# Review of a minibinder against a Streptomyces DsbA family protein

The target is a DsbA family protein from Streptomyces.

Target sequence: MSDSTPAAPVVLDVWCDLECPDCHRALGDVRVLRARYGDRVEIRLRHFPLEKHKYAYAAAQAAEEAAVQGQDWPYVEALLARTEDLGKGGEPVLLDVARELGLDAEEFDTALVDGRHLLIVDADQAEGKAIGVTGTPTYVVGDERLDGGKSQEGLRGRIEEIVDRLLAAQD

Starting binder: MLRSKMSPEELEIYDKRKEEMSKKVEEFFKKFGKGVRSKEFLEVAKEAEKILREAVKTGDYEEGLKKIVEYFDKVLSQ

This is the structural model for those sequences.
Amino acid sequence: MSDSTPAAPVVLDVWCDLECPDCHRALGDVRVLRARYGDRVEIRLRHFPLEKHKYAYAAAQAAEEAAVQGQDWPYVEALLARTEDLGKGGEPVLLDVARELGLDAEEFDTALVDGRHLLIVDADQAEGKAIGVTGTPTYVVGDERLDGGKSQEGLRGRIEEIVDRLLAAQD
Amino acid sequence: MLRSKMSPEELEIYDKRKEEMSKKVEEFFKKFGKGVRSKEFLEVAKEAEKILREAVKTGDYEEGLKKIVEYFDKVLSQ
């Protein structure tokens, strides 16, 4: 019998607050990394809503509902492009983005109030704190945690070095 | 859940639930070495969310929180 098994992808966790403008700038790096590595890297959004951002917790729940409806990254991208609007306009902005993407707005509105995503957002935040996340964006790949909130200079290059090493080790 | 739409009683229960869930996530990781996005945790989380949704239907938020904590304690006792 062949014992060939496809290698598991390298997981890159991106810890984000969806009201954080720095997380919007991080999307460029996410796009480049996705294009470079394809399915060899799984890029995951992890929720780390910051206390100073009034709507970040609601935005995290909205992103989870968008994921259930099959449009996680398009929703996150659209929302992060509008962090100032979200901060000023609040929860109605979350629904406007959902409508613009053609999501089921009635189900989306229900999801924002019935608590279906509360536990996973709380759990993400708790894990982030436990592993030392203190700001956003923060990248976790392999055993390394990279703080993108203070400086993003050279950060994608460091991520690429780690990913390349991990992928090479699978050979 | 939107904090601006909650009564003072609902906010108190919500904050208690958040605190208890943080403790259970930490305990789960320490015991099993599995993070929140693991298949194992996600299955536990789905069951806990069913309990929460039933509590919302009946308005018995304190009982719902108690049942969720008991469920996690049962899982963690293995």

All structures and effects described here are computed, with outcomes judged from interface scores rather than measured in experiments.

## 1. V36->T and R53->V

In the starting binder, the first template, loop residue V36 lies against target I120, A123 and D124 and makes a backbone hydrogen bond to E127. Binder R53, in helix 2, sits near the similarly charged target R116. The variant is predicted to bind much more tightly and becomes the template.

T36 keeps the backbone bond and adds hydrogen bonds to target R46, D124 and E127, while V53 rests on target D114 and R116. A hydroxyl among charged neighbours and relief of repulsion could both help, but their shares cannot be separated.

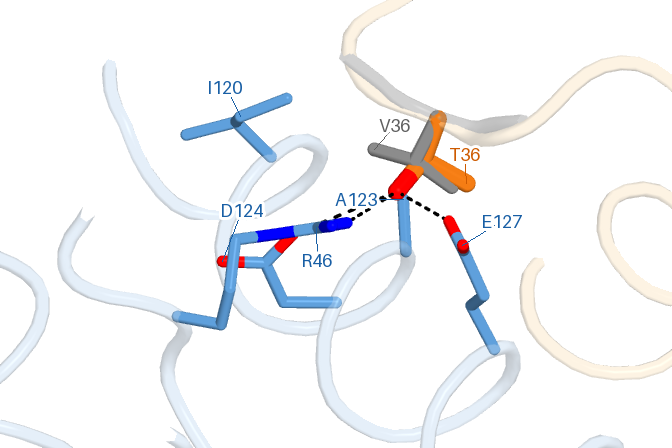
V36->T beside target R46, D124 and E127, with the old side chain gray, the new one orange and target residues blue. Dashes in these pictures mark polar contacts in a single prediction; a bond that most other predictions lack is treated as absent in the text.

## 2. E49->N and K66->R

Binder E49, in helix 2, touches target R116 and L119, whereas K66, in helix 3, has no lasting target contact. The pair is predicted to impair binding greatly, and the template stays.

N49 hydrogen-bonds to the backbone of target R116 but leaves L119. Binder M1 also loses its backbone bonds to target Q61 and L112 and its contact with L118. That loosening may matter, though neither edit is an obvious cause of it.

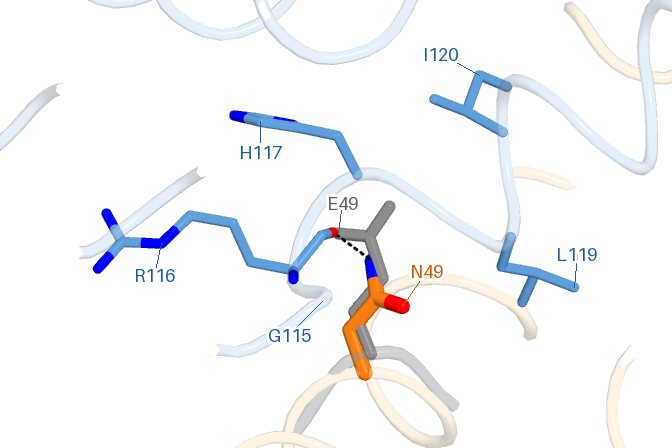
E49->N with target R116, L119 and I120.

## 3. K18->V, R37->H and V53->H

Binder K18, in helix 1, hydrogen-bonds to target Q125. Loop residue R37 forms salt bridges with target E64 and D124, and V53 touches target D114 and R116. The variant is far inferior by the score and is dropped.

It cannot be placed reliably on the target, so its contacts are unknown. Replacing R37 with a shorter, mostly neutral histidine is one plausible cause.

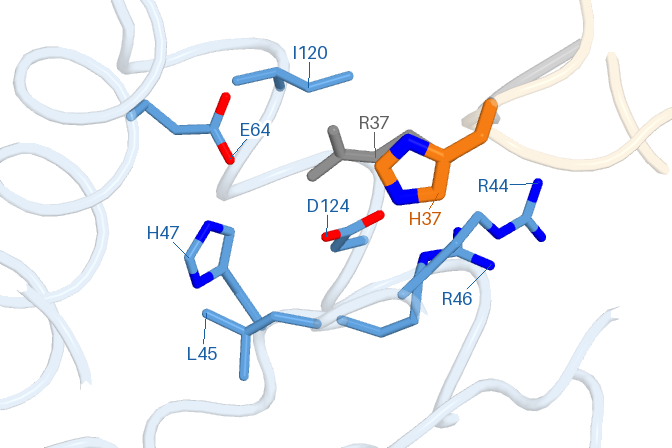
R37->H near target R46, E64 and D124, with the variant laid onto the template's pose.

## 4. L52->Q and V53->R

In binder helix 2, L52 lies against target G115 and L118, and V53 against D114 and R116. These edits are expected to reduce affinity and are not kept.

The binder shifts, and M1 again loses its backbone bonds. Q52 leaves target L118 and hydrogen-bonds to the D114 backbone. R53 gains a salt bridge with target E107 but brings positive charge back beside R116. Repulsion and lost nonpolar contact probably outweigh the new bonds.

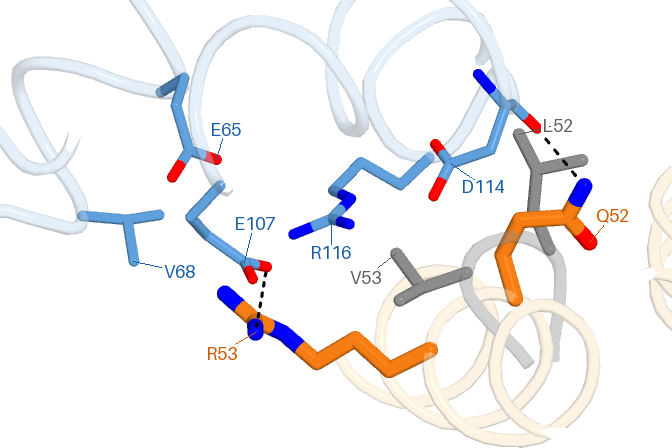
V53->R and L52->Q with target E107, D114 and R116, the old binder laid onto the new pose.

## 5. S22->D and F29->I

Both positions are in binder helix 1, where S22 grazes target A126 and F29 has no consistent partner. The variant is predicted to improve binding, and both edits enter the template.

I29 now touches target E127, while D22 only brushes D122 and A126. Binder T36 loses its hydrogen bond to target D124. The added packing may help, but the contacts explain the gain only weakly.

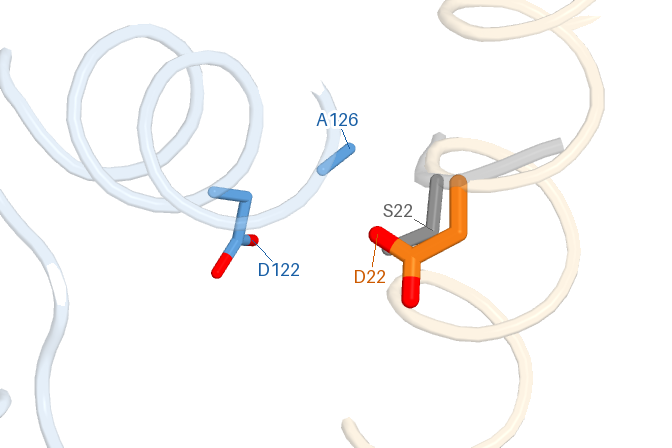
S22->D beside target D122 and A126.

## 6. K18->Y and L42->V

Binder K18 now touches target Y57, forms a salt bridge with D122 and hydrogen-bonds to Q125. Binder L42, in helix 2, rests on target I120. This variant is predicted to bind much more weakly and is set aside.

Y18 hydrogen-bonds to target Y57 and touches L118 and D122, but the salt bridge and the Q125 bond are gone. The shorter V42 scarcely reaches I120. Either the lost charge pairing or the thinner packing could be responsible.

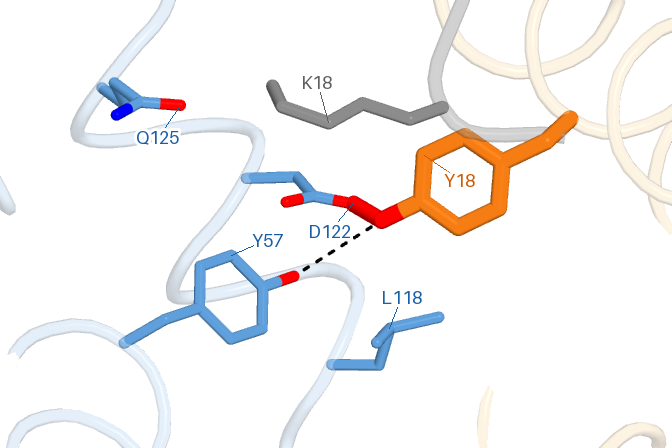
K18->Y among target Y57, L118, D122 and Q125.

## 7. R17->M, L42->Y and E49->Y

Binder R17, in helix 1, touches target L118 and pairs with D122, while L42 meets target I120. Binder E49 contacts target R116 and L119 and hydrogen-bonds to the I120 backbone. By the score, the result is far inferior to the template, which stands.

M17 has no stable contact, Y42 moves to target L119, and Y49 lies on L118 and L119 without the backbone bond. Binder L52 loses target G115 and L118, suggesting that the bulky tyrosines disturb the seating of helix 2.

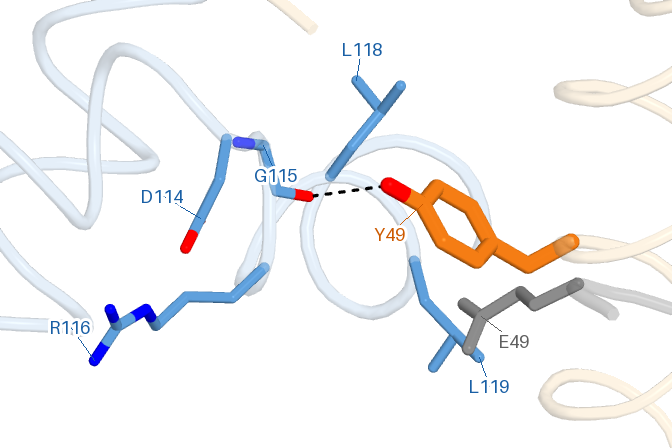
E49->Y with target R116, L118 and L119, the old binder laid onto the new pose.

## 8. R37->E and L42->V

Binder R37 bridges target E64 and D124 while lying against R46 and I120, and binder L42 also touches I120. The edits are expected to reduce affinity sharply, so neither is kept.

E37 gains a salt bridge with target R46 but gives up the original ones and puts negative charge near D124. V42 loses steady contact. The site seems to prefer a cation despite R46, although the shorter residue at 42 may share the blame.

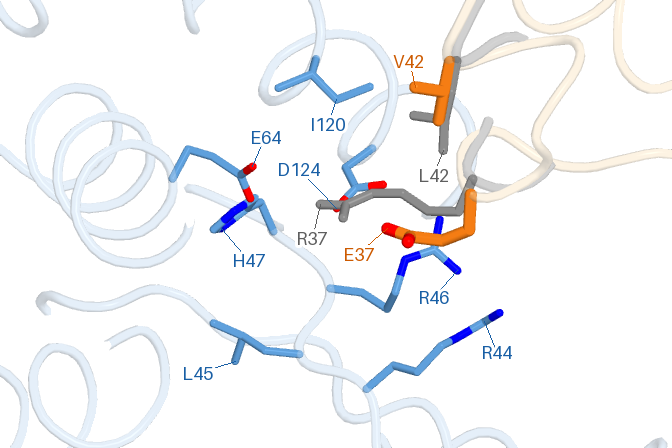
R37->E and L42->V with target R46, E64, I120 and D124.

## 9. R37->H and V53->H

Two edits from variant 3 return, this time with K18 intact. Binder R37 pairs with target E64 and D124, and V53 rests on target D114 and R116. Binding is predicted to be much weaker, leaving the template unchanged.

H37 hydrogen-bonds to target R46 and D124 but forms no salt bridge, and H53 has no lasting contact. Hydrogen bonds appear to be a poor substitute for arginine's charge and reach, though the loss at 53 may contribute.

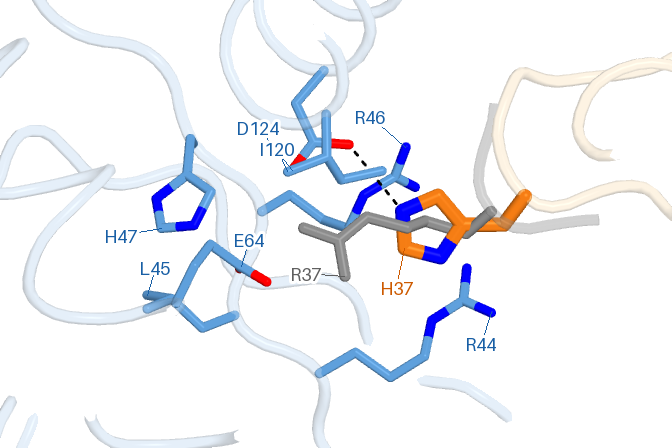
R37->H beside target R46, E64 and D124.

## 10. K39->P and L52->F

Binder K39, in helix 2, has no regular target partner, and L52 touches target G115 and L118. The variant is about level with the template by the score and is not adopted.

P39 stays off the interface, and F52 meets the same residues as leucine. This patch apparently accepts either large nonpolar side chain.

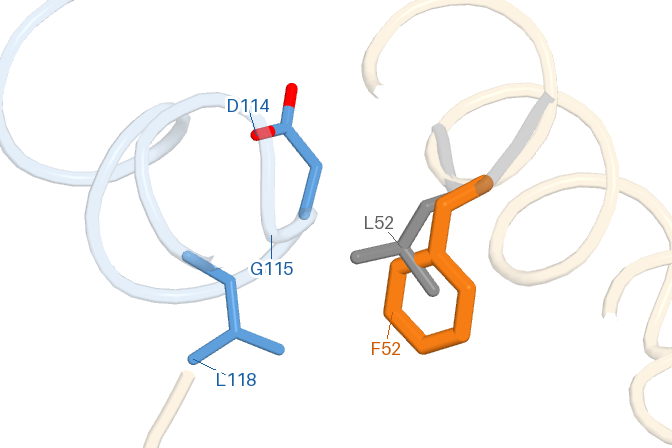
L52->F with target D114, G115 and L118.

## 11. K39->P and E49->N

The edit at the noncontacting K39 is now paired with one at binder E49, which touches target R116 and L119 and bonds to the I120 backbone. Predicted binding is essentially unchanged, and the template remains.

N49 bonds to the target R116 backbone, as in variant 2. Here, however, binder M1 loses no bonds, and D22 gains a salt bridge with target K129. The effect of N49 therefore seems to depend on the surrounding sequence.

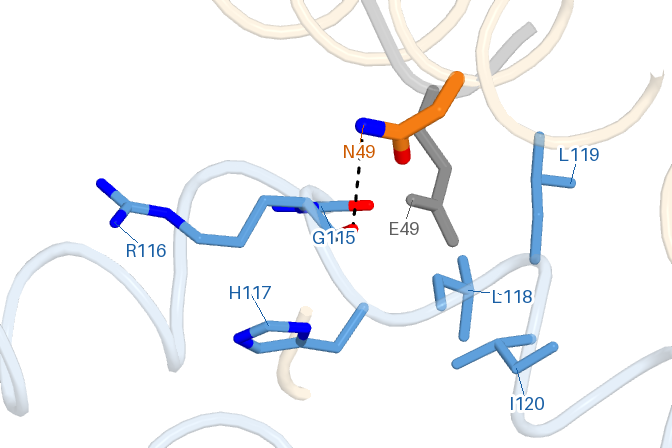
E49->N near target R116, L119 and I120.

## 12. R37->N and E49->H

Binder R37 holds salt bridges to target E64 and D124, and E49 lies along target R116, L119 and I120. Together the edits are predicted to impair binding severely and are discarded.

No dependable binding arrangement emerges, so there are no new contacts to interpret. The result agrees with the other R37 replacements, without excluding a cost from H49.

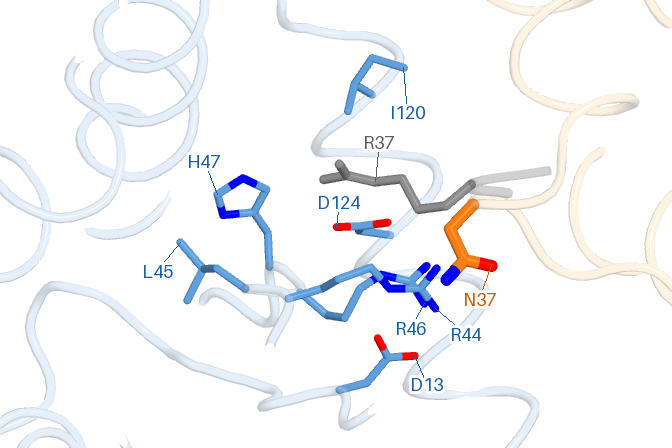
R37->N with target R46, I120 and D124.

## 13. L52->F, K66->R and F72->Y

Binder L52 contacts target G115 and L118. In helix 3, K66 has no steady partner and F72 touches target L119. The variant is superior by the score and becomes the template.

F52 now spans target G115, L118 and L119, while R66 and Y72 make no stable contact. Binder Y14 hydrogen-bonds to target D122 as R17 loses its salt bridge there, and binder R3 reaches target Y57. Broader coverage by F52 may help, but the same edit brings no gain in variant 10, so the credit belongs to the combination.

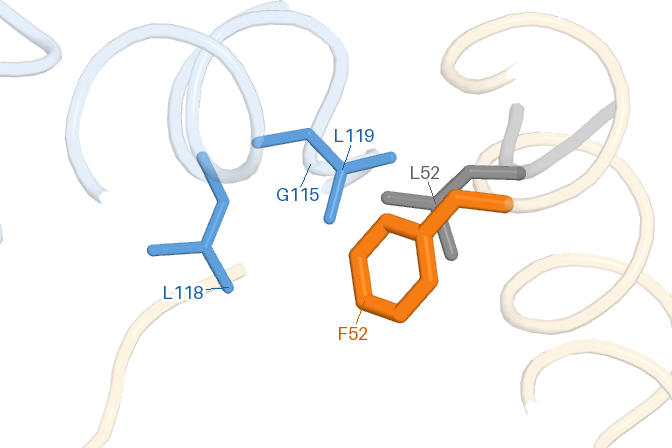
L52->F against target G115, L118 and L119.

## 14. F52->Q and V69->K

Binder F52 covers target G115, L118 and L119, while V69, in helix 3, has no persistent target contact. A large drop in affinity is expected, and the edits are not carried forward.

Q52 retains only G115, and K69 finds no partner. As in variant 4, glutamine seems a poor match for the target's leucines. The new lysine might also disturb the binder's own packing.

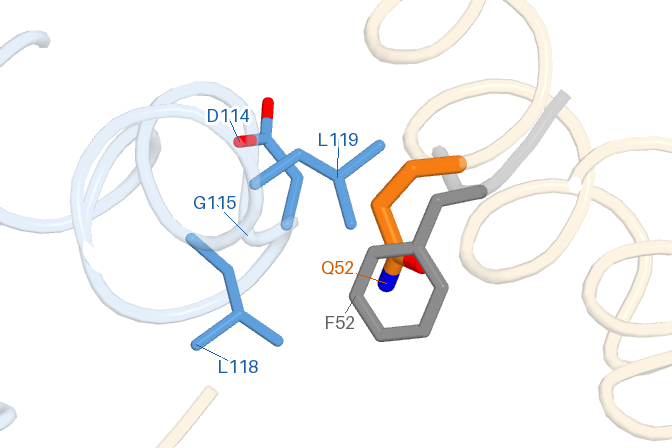
F52->Q with target G115, L118 and L119.

## 15. M1->L and F41->M

Binder M1, in the N-terminal loop, bonds through its backbone to target Q61 and L112. F41, in helix 2, sits on target I120 and A123. The variant is predicted to bind far more weakly, so the template is retained.

L1 preserves those bonds and adds contact with target L118. M41 loses steady contact, and binder M21 leaves target L119. Removal of the aromatic ring is the likelier cause, although it is not tested alone.

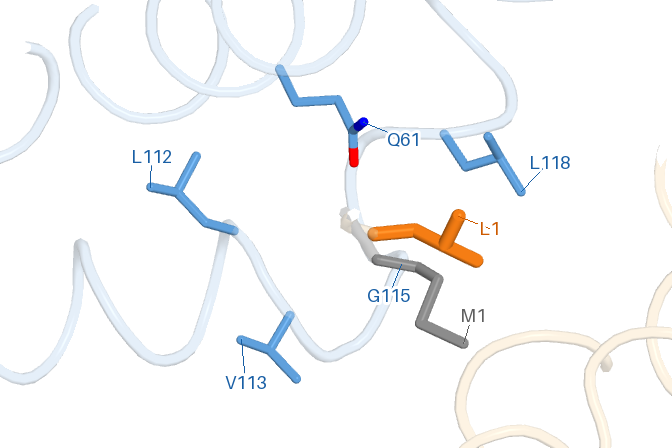
M1->L beside target Q61, L112 and L118.

## The resulting design and what the target wants

The best design is variant 13, predicted to bind much more tightly than the start, with a confidently modelled interface. It carries S22->D, F29->I, V36->T, L52->F, R53->V, K66->R and F72->Y.

Final binder: MLRSKMSPEELEIYDKRKEEMDKKVEEFIKKFGKGTRSKEFLEVAKEAEKIFVEAVKTGDYEEGLRKIVEYYDKVLSQ

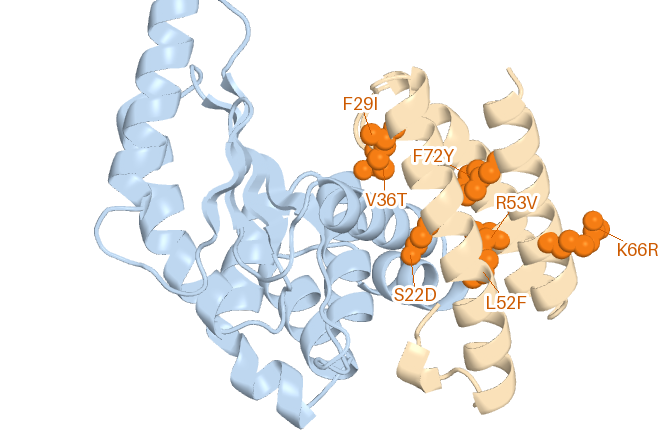
The final complex, with the target pale blue, the binder pale orange and side chains that differ from the start as orange spheres.

Because every variant combines edits, the preferences at single positions are inferences. The predictions favor a polar binder loop, with threonine at 36 bonding to target R46, D124 and E127, and arginine at 37 pairing with E64 and D124. They favor substantial nonpolar side chains along helix 2: F41 and L42 on target I120, and leucine or phenylalanine at 52 over G115 and L118. Beside target R116, they favor a small, uncharged valine at 53. The preferred designs also keep binder K18 near target D122 and Q125, and the backbone of residue 1 bonded to target Q61 and L112.

The predictions argue against replacing R37, shortening L42, removing the ring at 41, putting glutamine at 52, or returning positive charge to 53.